Designing a nanobody against MraZ

The target is the transcriptional regulator MraZ from Paracoccaceae: MARRFRGESDHKVDAKGRVSIPASFRRVIEACDPEWTEGLPPRLIIVYGGATRNYLEGFTIEAMDEVDEKIARLPRASGRRRAMERLYSAQVIDTVVDETGRIVLPAKLREKIGLTNMAKFVASGDTFEIWEPDAYDASIEAYGDEDFDPNVDPSIYLDGDYD

The starting binder is a nanobody: QVQLQESGGGSVQAGGSLKLSCAASGRTFSRYAMGWFRQAPGQDREFVATISWSGNTYYADSVKGRFTISRDNAKNTGYLQMNSLKPEDTAVYYCAALRDVFSQDEDEAEYWGQGTQVTVSS

In silico complex, binder last:
């Protein structure tokens, strides 16, 4: 099943904020949209919140349903639930992929992540991310200061015997 | 592939109410955002309200609190409830199918209806 995103690529953003989605990402979005059939534009949800995020996060309908279920299990009055609802329910837009394989990124969202004429699409399992390309490169460079050793091939984490 | 037809326009006295309907053809309408725009004589079309496929709404400042946009995807129909109407609301009102709820320029619409006249007399 094509329910996970893979790969990364750079795509041109036009003056109206239109940008092509990678063809393989479009297939995942279609496969994870209940009631999608050929000829309908597949639906997705873009999370634009998160004060520390320099990227947008794209969700399939099925992936967002799973997040909604996890949130619903949290205590109604908890601060954690409210924080997750702000991020995944309030600070989102719902959109579609059009017949030409493009989405529209509104100016508000482009301004938030510093996007101008190029966007990088980056797979992140059952979601994907949209970055300004230089910001993405900077994020990778800053990433490796904790329980991750950048001098070791990360494939060792598939097998706990090589600690 | 989508055809849009407005109805519900007419004449009303200031302070009155009207409800506009936008009947859509085509199975893709439920996947678009939809919006209402209006055009007074000698002016450009201006944004009034939009609603996403999941029900999120946005309004022009001039109509907030007075107008309510809604949709019924099972009936392939959008609505604009207009309350507390003013003479400056007089215009031809157009329904549009849009790519997103932030589409506020007329060149961002995928499909347009034919328009329905709303006249508010003092």
């Amino acid at each position: 099943m094509a329910r996970r995103f893979r790969g990364e690529s750079d795509h041109k953003v036009d003056a109206k904020g239109r940008v092509s989605i990678p063809a393989s990402f479009r297939r995942v979005i279609e496969a994870c949209d209940p009631e999608w059939t050929e000829g309908l534009p597949p639906r997705l949800i873009i999370v634009y919140g998160g004060a520390t995020r320099n990227y947008l996060e794209g969700f399939t309908i099925e992936a967002m349903d799973e997040v909604d279920e996890k949130i619903a299990r949290l205590p109604r009055a908890s601060g954690r639930r409210r924080a997750m609802e702000r991020l995944y329910s309030a600070q989102v837009i719902d959109t579609v992929v059009d017949e030409t394989g493009r989405i529209v990124l509104p100016a508000k969202l482009r301004e938030k992540i510093g996007l101008t004429n190029m966007a990088k699409f980056v797979a992140s399992g059952d979601t994907f991310e949209i970055w300004e390309p230089d910001a993405y490169d900077a994020s990778i460079e800053a990433y490796g200061d904790e329980d991750f050793d950048p001098n070791v091939d990360p494939s060792i984490y598939l097998d706990g015997d090589y600690d | 592939q989508v055809q849009l037809q407005e109805s519900g326009g007419g004449s009303v006295q200031a302070g009155g109410s009207l409800k506009l309907s936008c009947a859509a053809s085509g199975r893709t309408f439920s996947r678009y955002a939809m919006g209402w725009f209006r055009q007074a004589p000698g002016q450009d079309r201006e944004f009034v309200a939009t609603i996403s496929w999941s029900g999120n709404t946005y309004y022009a400042d001039s109509v907030k609190g007075r107008f309510t946009i809604s949709r019924d995807n099972a009936k392939n129909t959008g609505y604009l409830q207009m309350n507390s109407l003013k003479p400056e609301d007089t215009a031809v009102y157009y329904c549009a199918a849009l790519r997103d709820v932030f589409s506020q320029d007329e060149d961002e619409a995928e499909y347009w209806g034919q328009g329905t006249q709303v006249t508010v007399s003092s």

The site on MraZ includes a loop running from D33 to P42, a strand from V92 to V96, and nearby V104 and P106. The nanobody's CDR1 meets the loop, CDR2 sits by D94, and CDR3 reaches across the strand toward P106 and K16. Numbering is sequential along each chain, not an antibody scheme.

All structures and outcomes here are computed, not measured. Each design is compared with the baseline, the best design up to that point.

1. What is R31→K in CDR1 likely to do to binding? Likely diminish it sharply. The arginine forms a salt bridge with the target's D33, hydrogen-bonds to the backbone at E35 and P41, and rests against L40, P41 and R43. Lysine keeps the charge, but the variant has no reliable pose. Charge alone, it seems, cannot replace arginine's broad, hydrogen-bonding tip.

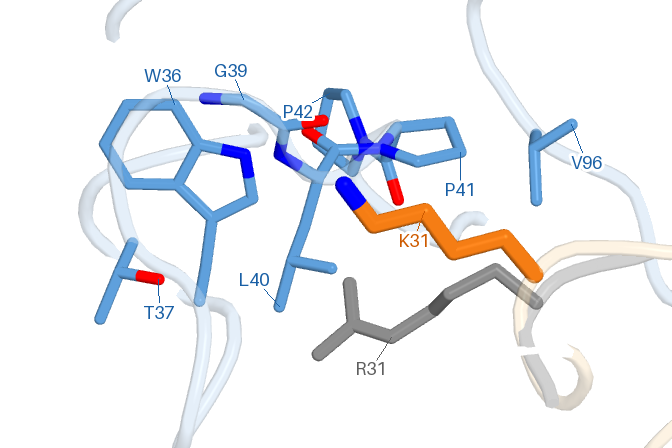
R31→K overlaid on the baseline pose near the target's L40 and P41, with the old side chain gray, the new one orange and target residues blue. These views use one predicted model apiece and draw its polar contacts as dashes; the text counts only contacts that most of the models share.

2. What does R27→M in CDR1 do to the interaction? It is predicted to loosen it. R27 hydrogen-bonds to the target's T37 and the backbone of E38, and lies against L40. Methionine's side chain cannot donate those bonds, and where this variant sits is uncertain.

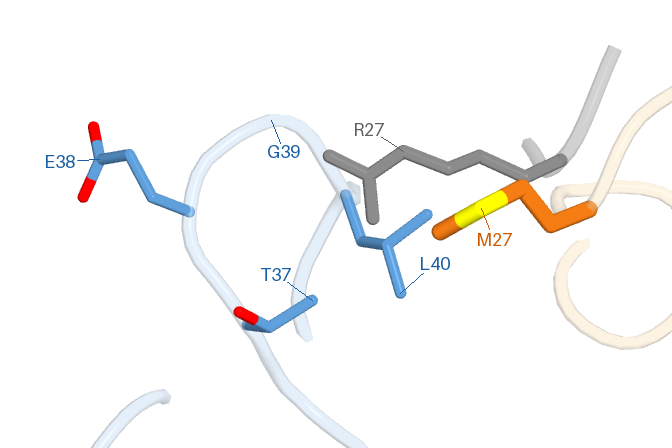
R27→M beside the target's T37, E38 and L40.

3. Is binding preserved with R27→L? No, it is predicted to drop steeply, again without a trustworthy pose. Leucine might suit the target's L40, but like methionine it offers nothing to T37 or E38. Both results suggest that this loop needs a polar partner.

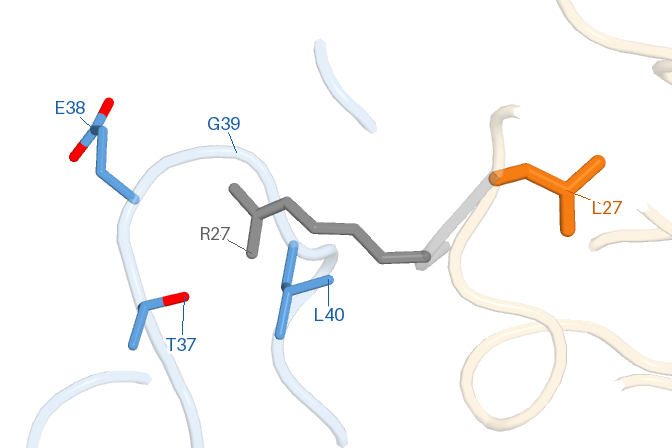
R27→L overlaid on the baseline pose by the target's T37, E38 and L40.

4. Do R31→F, R99→L and D100→H together hurt or help? Neither, in the prediction. F31 keeps nonpolar contact with the target's loop but gives up arginine's polar bonds. In CDR3, L99 loses a salt bridge to the target's D98 and gains a backbone hydrogen bond to T95, while H100 touches V104 as well as P106. Gains may be masking losses, and none of the three is kept.

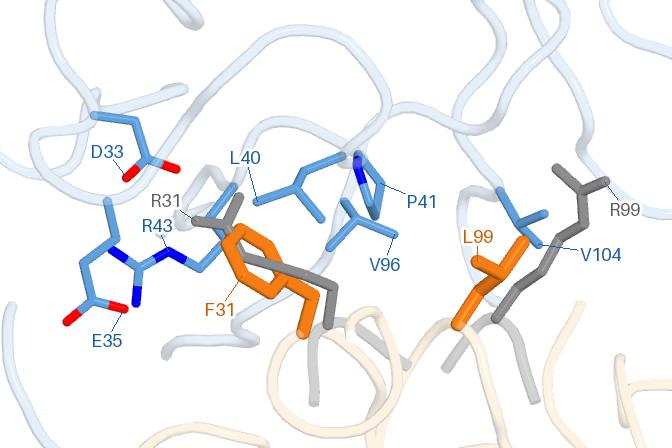
R31→F and R99→L with the target's D33, L40, P41, R43 and V104.

5. Is the D107→P variant a stronger binder or a weaker one? Neither; it is expected to bind equivalently. This CDR3 mutation removes a salt bridge to the target's K16, but the binder's E108 then pairs with both K16 and R18, which may compensate. The starting design remains the baseline.

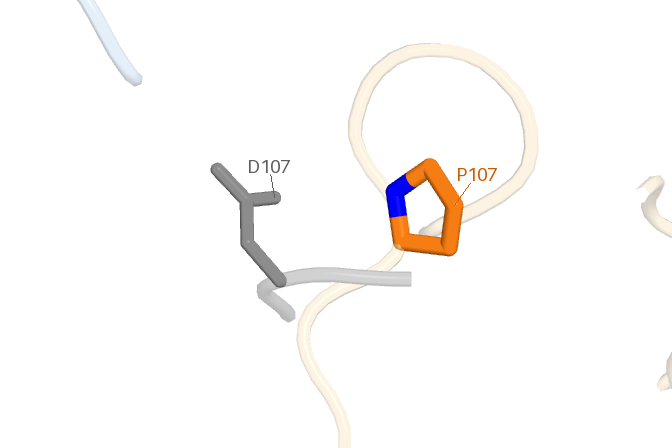
D107→P with the old binder overlaid on the new pose and no target residue near enough to draw.

6. Is the D105→Q variant worse at binding than the baseline? No, it is predicted to be better, and it becomes the baseline. Neither side chain at this CDR3 position makes lasting contact with MraZ. The binder's R99 gains a backbone hydrogen bond to the target's T95, so the loop may settle differently, but direct contacts don't explain the gain.

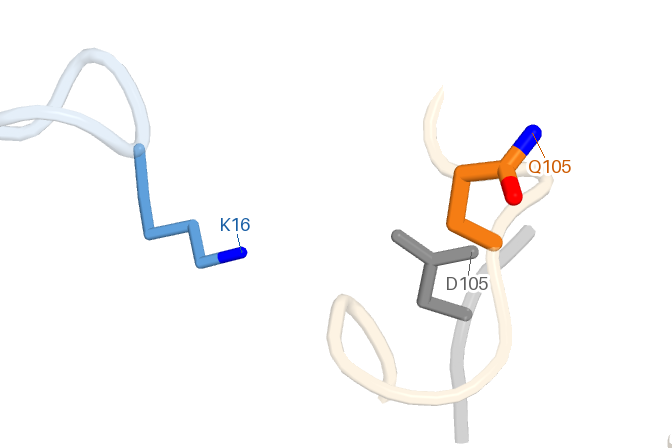
D105→Q with the target's K16.

7. What is D100→N in CDR3 likely to do to binding? Likely enhance it, so it is carried forward. The aspartate only grazes the target's I93, D94, V104 and P106, whereas asparagine settles against I93 and P106. A neutral amide probably fits better than a negative charge on a greasy patch beside an acid.

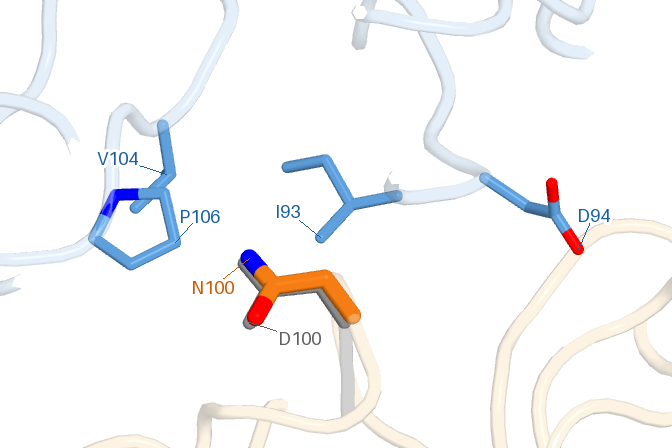
D100→N among the target's I93, D94, V104 and P106.

8. What do G55→P, Y58→H and F102→Y do to the interaction? Nothing notable is predicted, and the baseline stays. In CDR2, neither P55 nor H58 holds a contact, though the binder's W53 and S54 add contacts with the target's D94. In CDR3, Y102 gains hydrogen bonds to the target's Y48 and K108 but loses phenylalanine's packing with Y48 and L109, possibly an even trade.

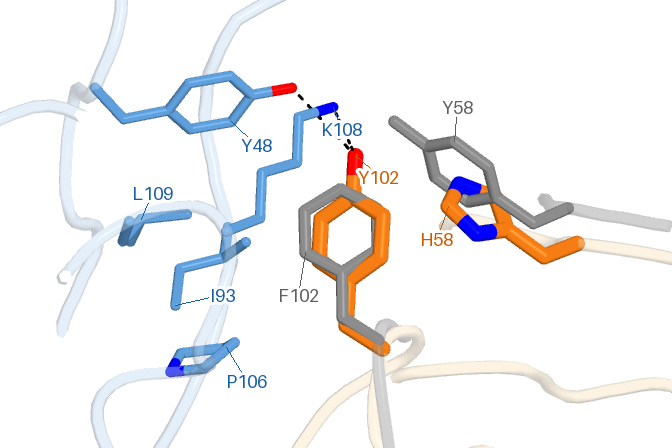
F102→Y and Y58→H with the target's Y48, I93, P106, K108 and L109.

9. Is binding preserved with R99→M in CDR3? Preserved and improved, by prediction, making this the new baseline. Arginine has a salt bridge to the target's D98 and a hydrogen bond to the R102 backbone, but sits near the like-charged R18. Methionine keeps the backbone bond to T95 and extends its packing to V96 and I103. That fit, plus relief from repulsion, plausibly outweighs the lost bonds. In CDR2, N56 gains a hydrogen bond to the target's D94 as the S54 backbone loses one.

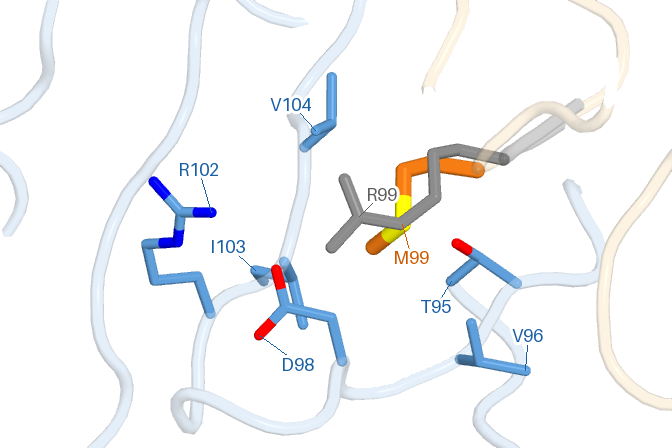
R99→M among the target's T95, V96, D98, I103 and V104.

10. Does N56→R in CDR2 hurt or help? Neither, as modelled, and it is not kept. Asparagine hydrogen-bonds to the target's D94, while the longer arginine reaches the backbone of A90 and V92 instead. One polar attachment apparently stands in for the other.

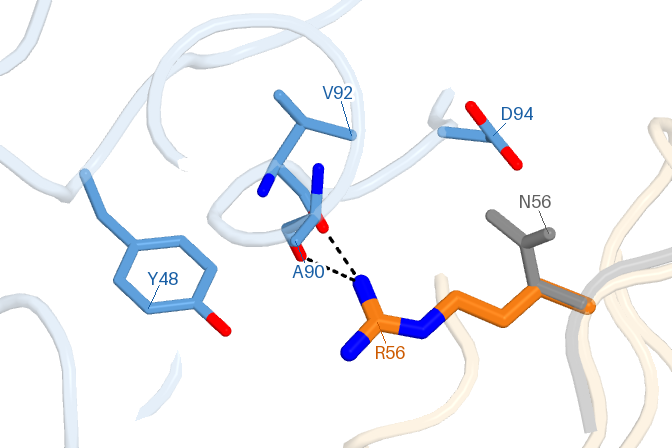
N56→R near the target's A90, V92 and D94.

11. Does F102→M make a stronger binder or a weaker one? Neither; predicted binding is equivalent, so phenylalanine stays. Methionine covers the same target residues, Y48, I93, P106 and L109, missing only K108. This patch seems to need hydrophobic bulk more than an aromatic ring.

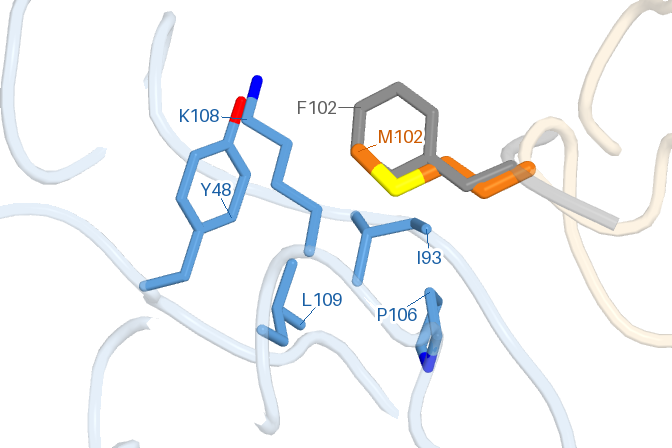
F102→M against the target's Y48, I93, P106 and L109.

12. Is the Y32→V variant worse at binding than the baseline? Yes, it is predicted to be worse. This CDR1 tyrosine spans the target's P41 and V96 and hydrogen-bonds to E99. Valine touches only V96, probably because it is too short and lacks a hydroxyl. The bond to the target's D94 also shifts from N56 back to the S54 backbone.

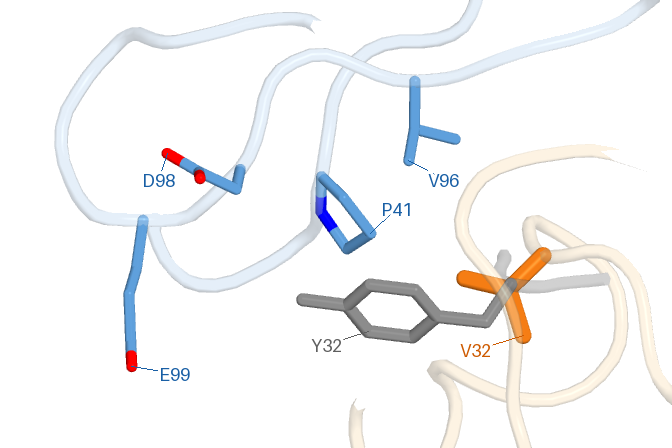
Y32→V near the target's P41, V96 and E99.

13. What is R31→Y likely to do to binding? Likely diminish it. Tyrosine still lies along the target's loop and bonds to the E35 backbone, but the D33 salt bridge and the P41 hydrogen bond disappear. Those losses may explain the drop, although contacts also rearrange around the target's D94, and the binder's M99 leaves I103.

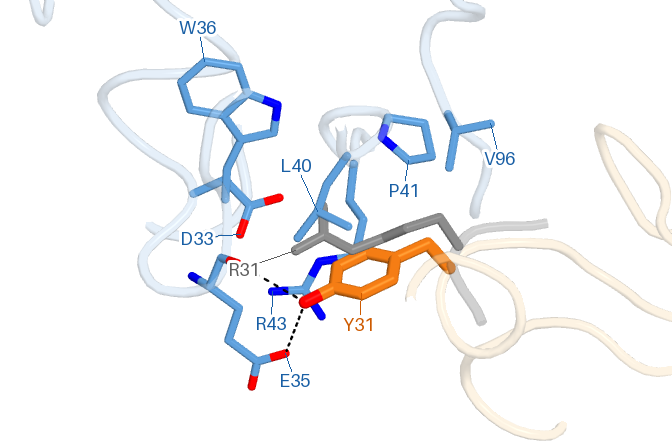
R31→Y by the target's D33, E35, L40, P41 and R43.

14. What does S52→A in CDR2 do to the interaction? Nothing notable; it is predicted to hold, and the baseline is unchanged. Alanine loses serine's hydrogen bond to the target's D94 but still touches it, and the binder's S54 now packs there too. With other donors close by, this bond looks dispensable.

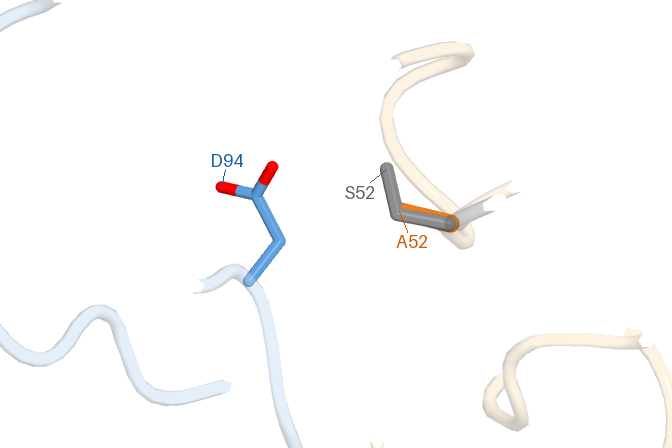
S52→A beside the target's D94.

15. Is binding preserved with N56→R, Y58→D and S103→L together? Preserved and improved in the prediction, and all three are carried forward. R56 swaps a bond with the target's D94 for one with the V92 backbone, and D58 gives up a faint touch on Y48. In CDR3, L103 lies against the target's V104 and P106, where serine had no steady contact, and N100 now meets T95. The added packing is a plausible cause, since N56→R alone made little difference, but no design separates it from Y58→D.

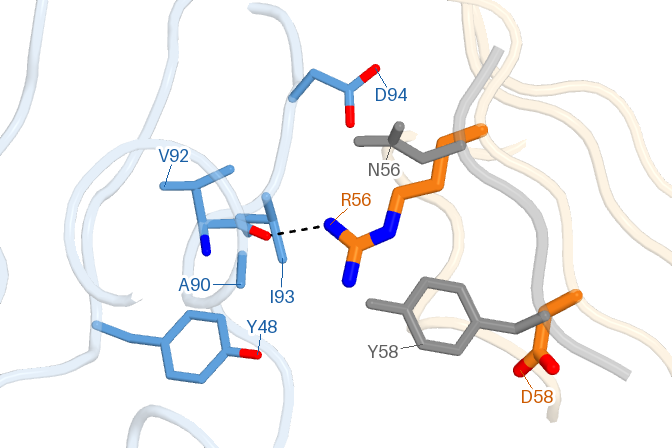
N56→R and Y58→D near the target's Y48, V92 and D94.

16. Does R31→Y hurt or help on this baseline? It is predicted to hurt badly. Tyrosine again forfeits the bonds to the target's D33 and P41, and this time the binder's R27 also loses its hold on T37, E38 and L40. R31 may help position its CDR1 neighbor as well as making its own contacts.

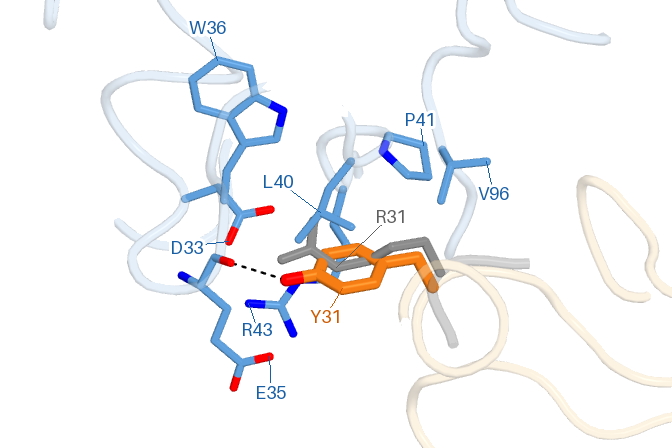
R31→Y with the target's D33, E35, W36, L40 and P41.

The best design overall is design 15, which carries N56→R, Y58→D, R99→M, D100→N, S103→L and D105→Q. It is predicted to bind far better than the start, with a confidently modelled interface.

Its sequence is: QVQLQESGGGSVQAGGSLKLSCAASGRTFSRYAMGWFRQAPGQDREFVATISWSGRTDYADSVKGRFTISRDNAKNTGYLQMNSLKPEDTAVYYCAALMNVFLQQEDEAEYWGQGTQVTVSS

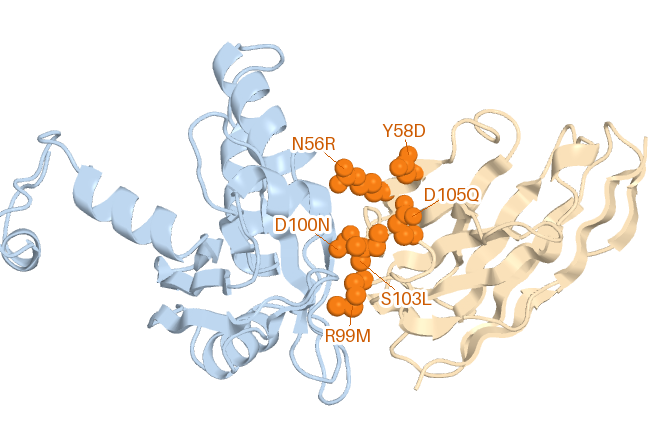
The final complex, with MraZ pale blue, the nanobody pale orange and the mutated side chains as orange spheres.

So what does MraZ want from a binder? Along its D33 to P42 loop, the predictions favor arginines at binder positions 27 and 31 for their polar bonds, with tyrosine at 32 reaching from the target's P41 to E99. They argue against methionine or leucine at 27, lysine or tyrosine at 31, and valine at 32. Phenylalanine at 31 is tolerated in one combination but is untested alone.

Over the target's I93, V96, V104 and P106, the predictions favor uncharged side chains: methionine at binder position 99, asparagine at 100, a bulky hydrophobe at 102 and possibly leucine at 103. Arginine at 99 and aspartate at 100 or 105 are best avoided. In CDR2, W53 and S54 stay against the target's D94 and its surroundings, though neither is tested by mutation, while positions 52 and 56 accept alternatives, as does 107 in CDR3.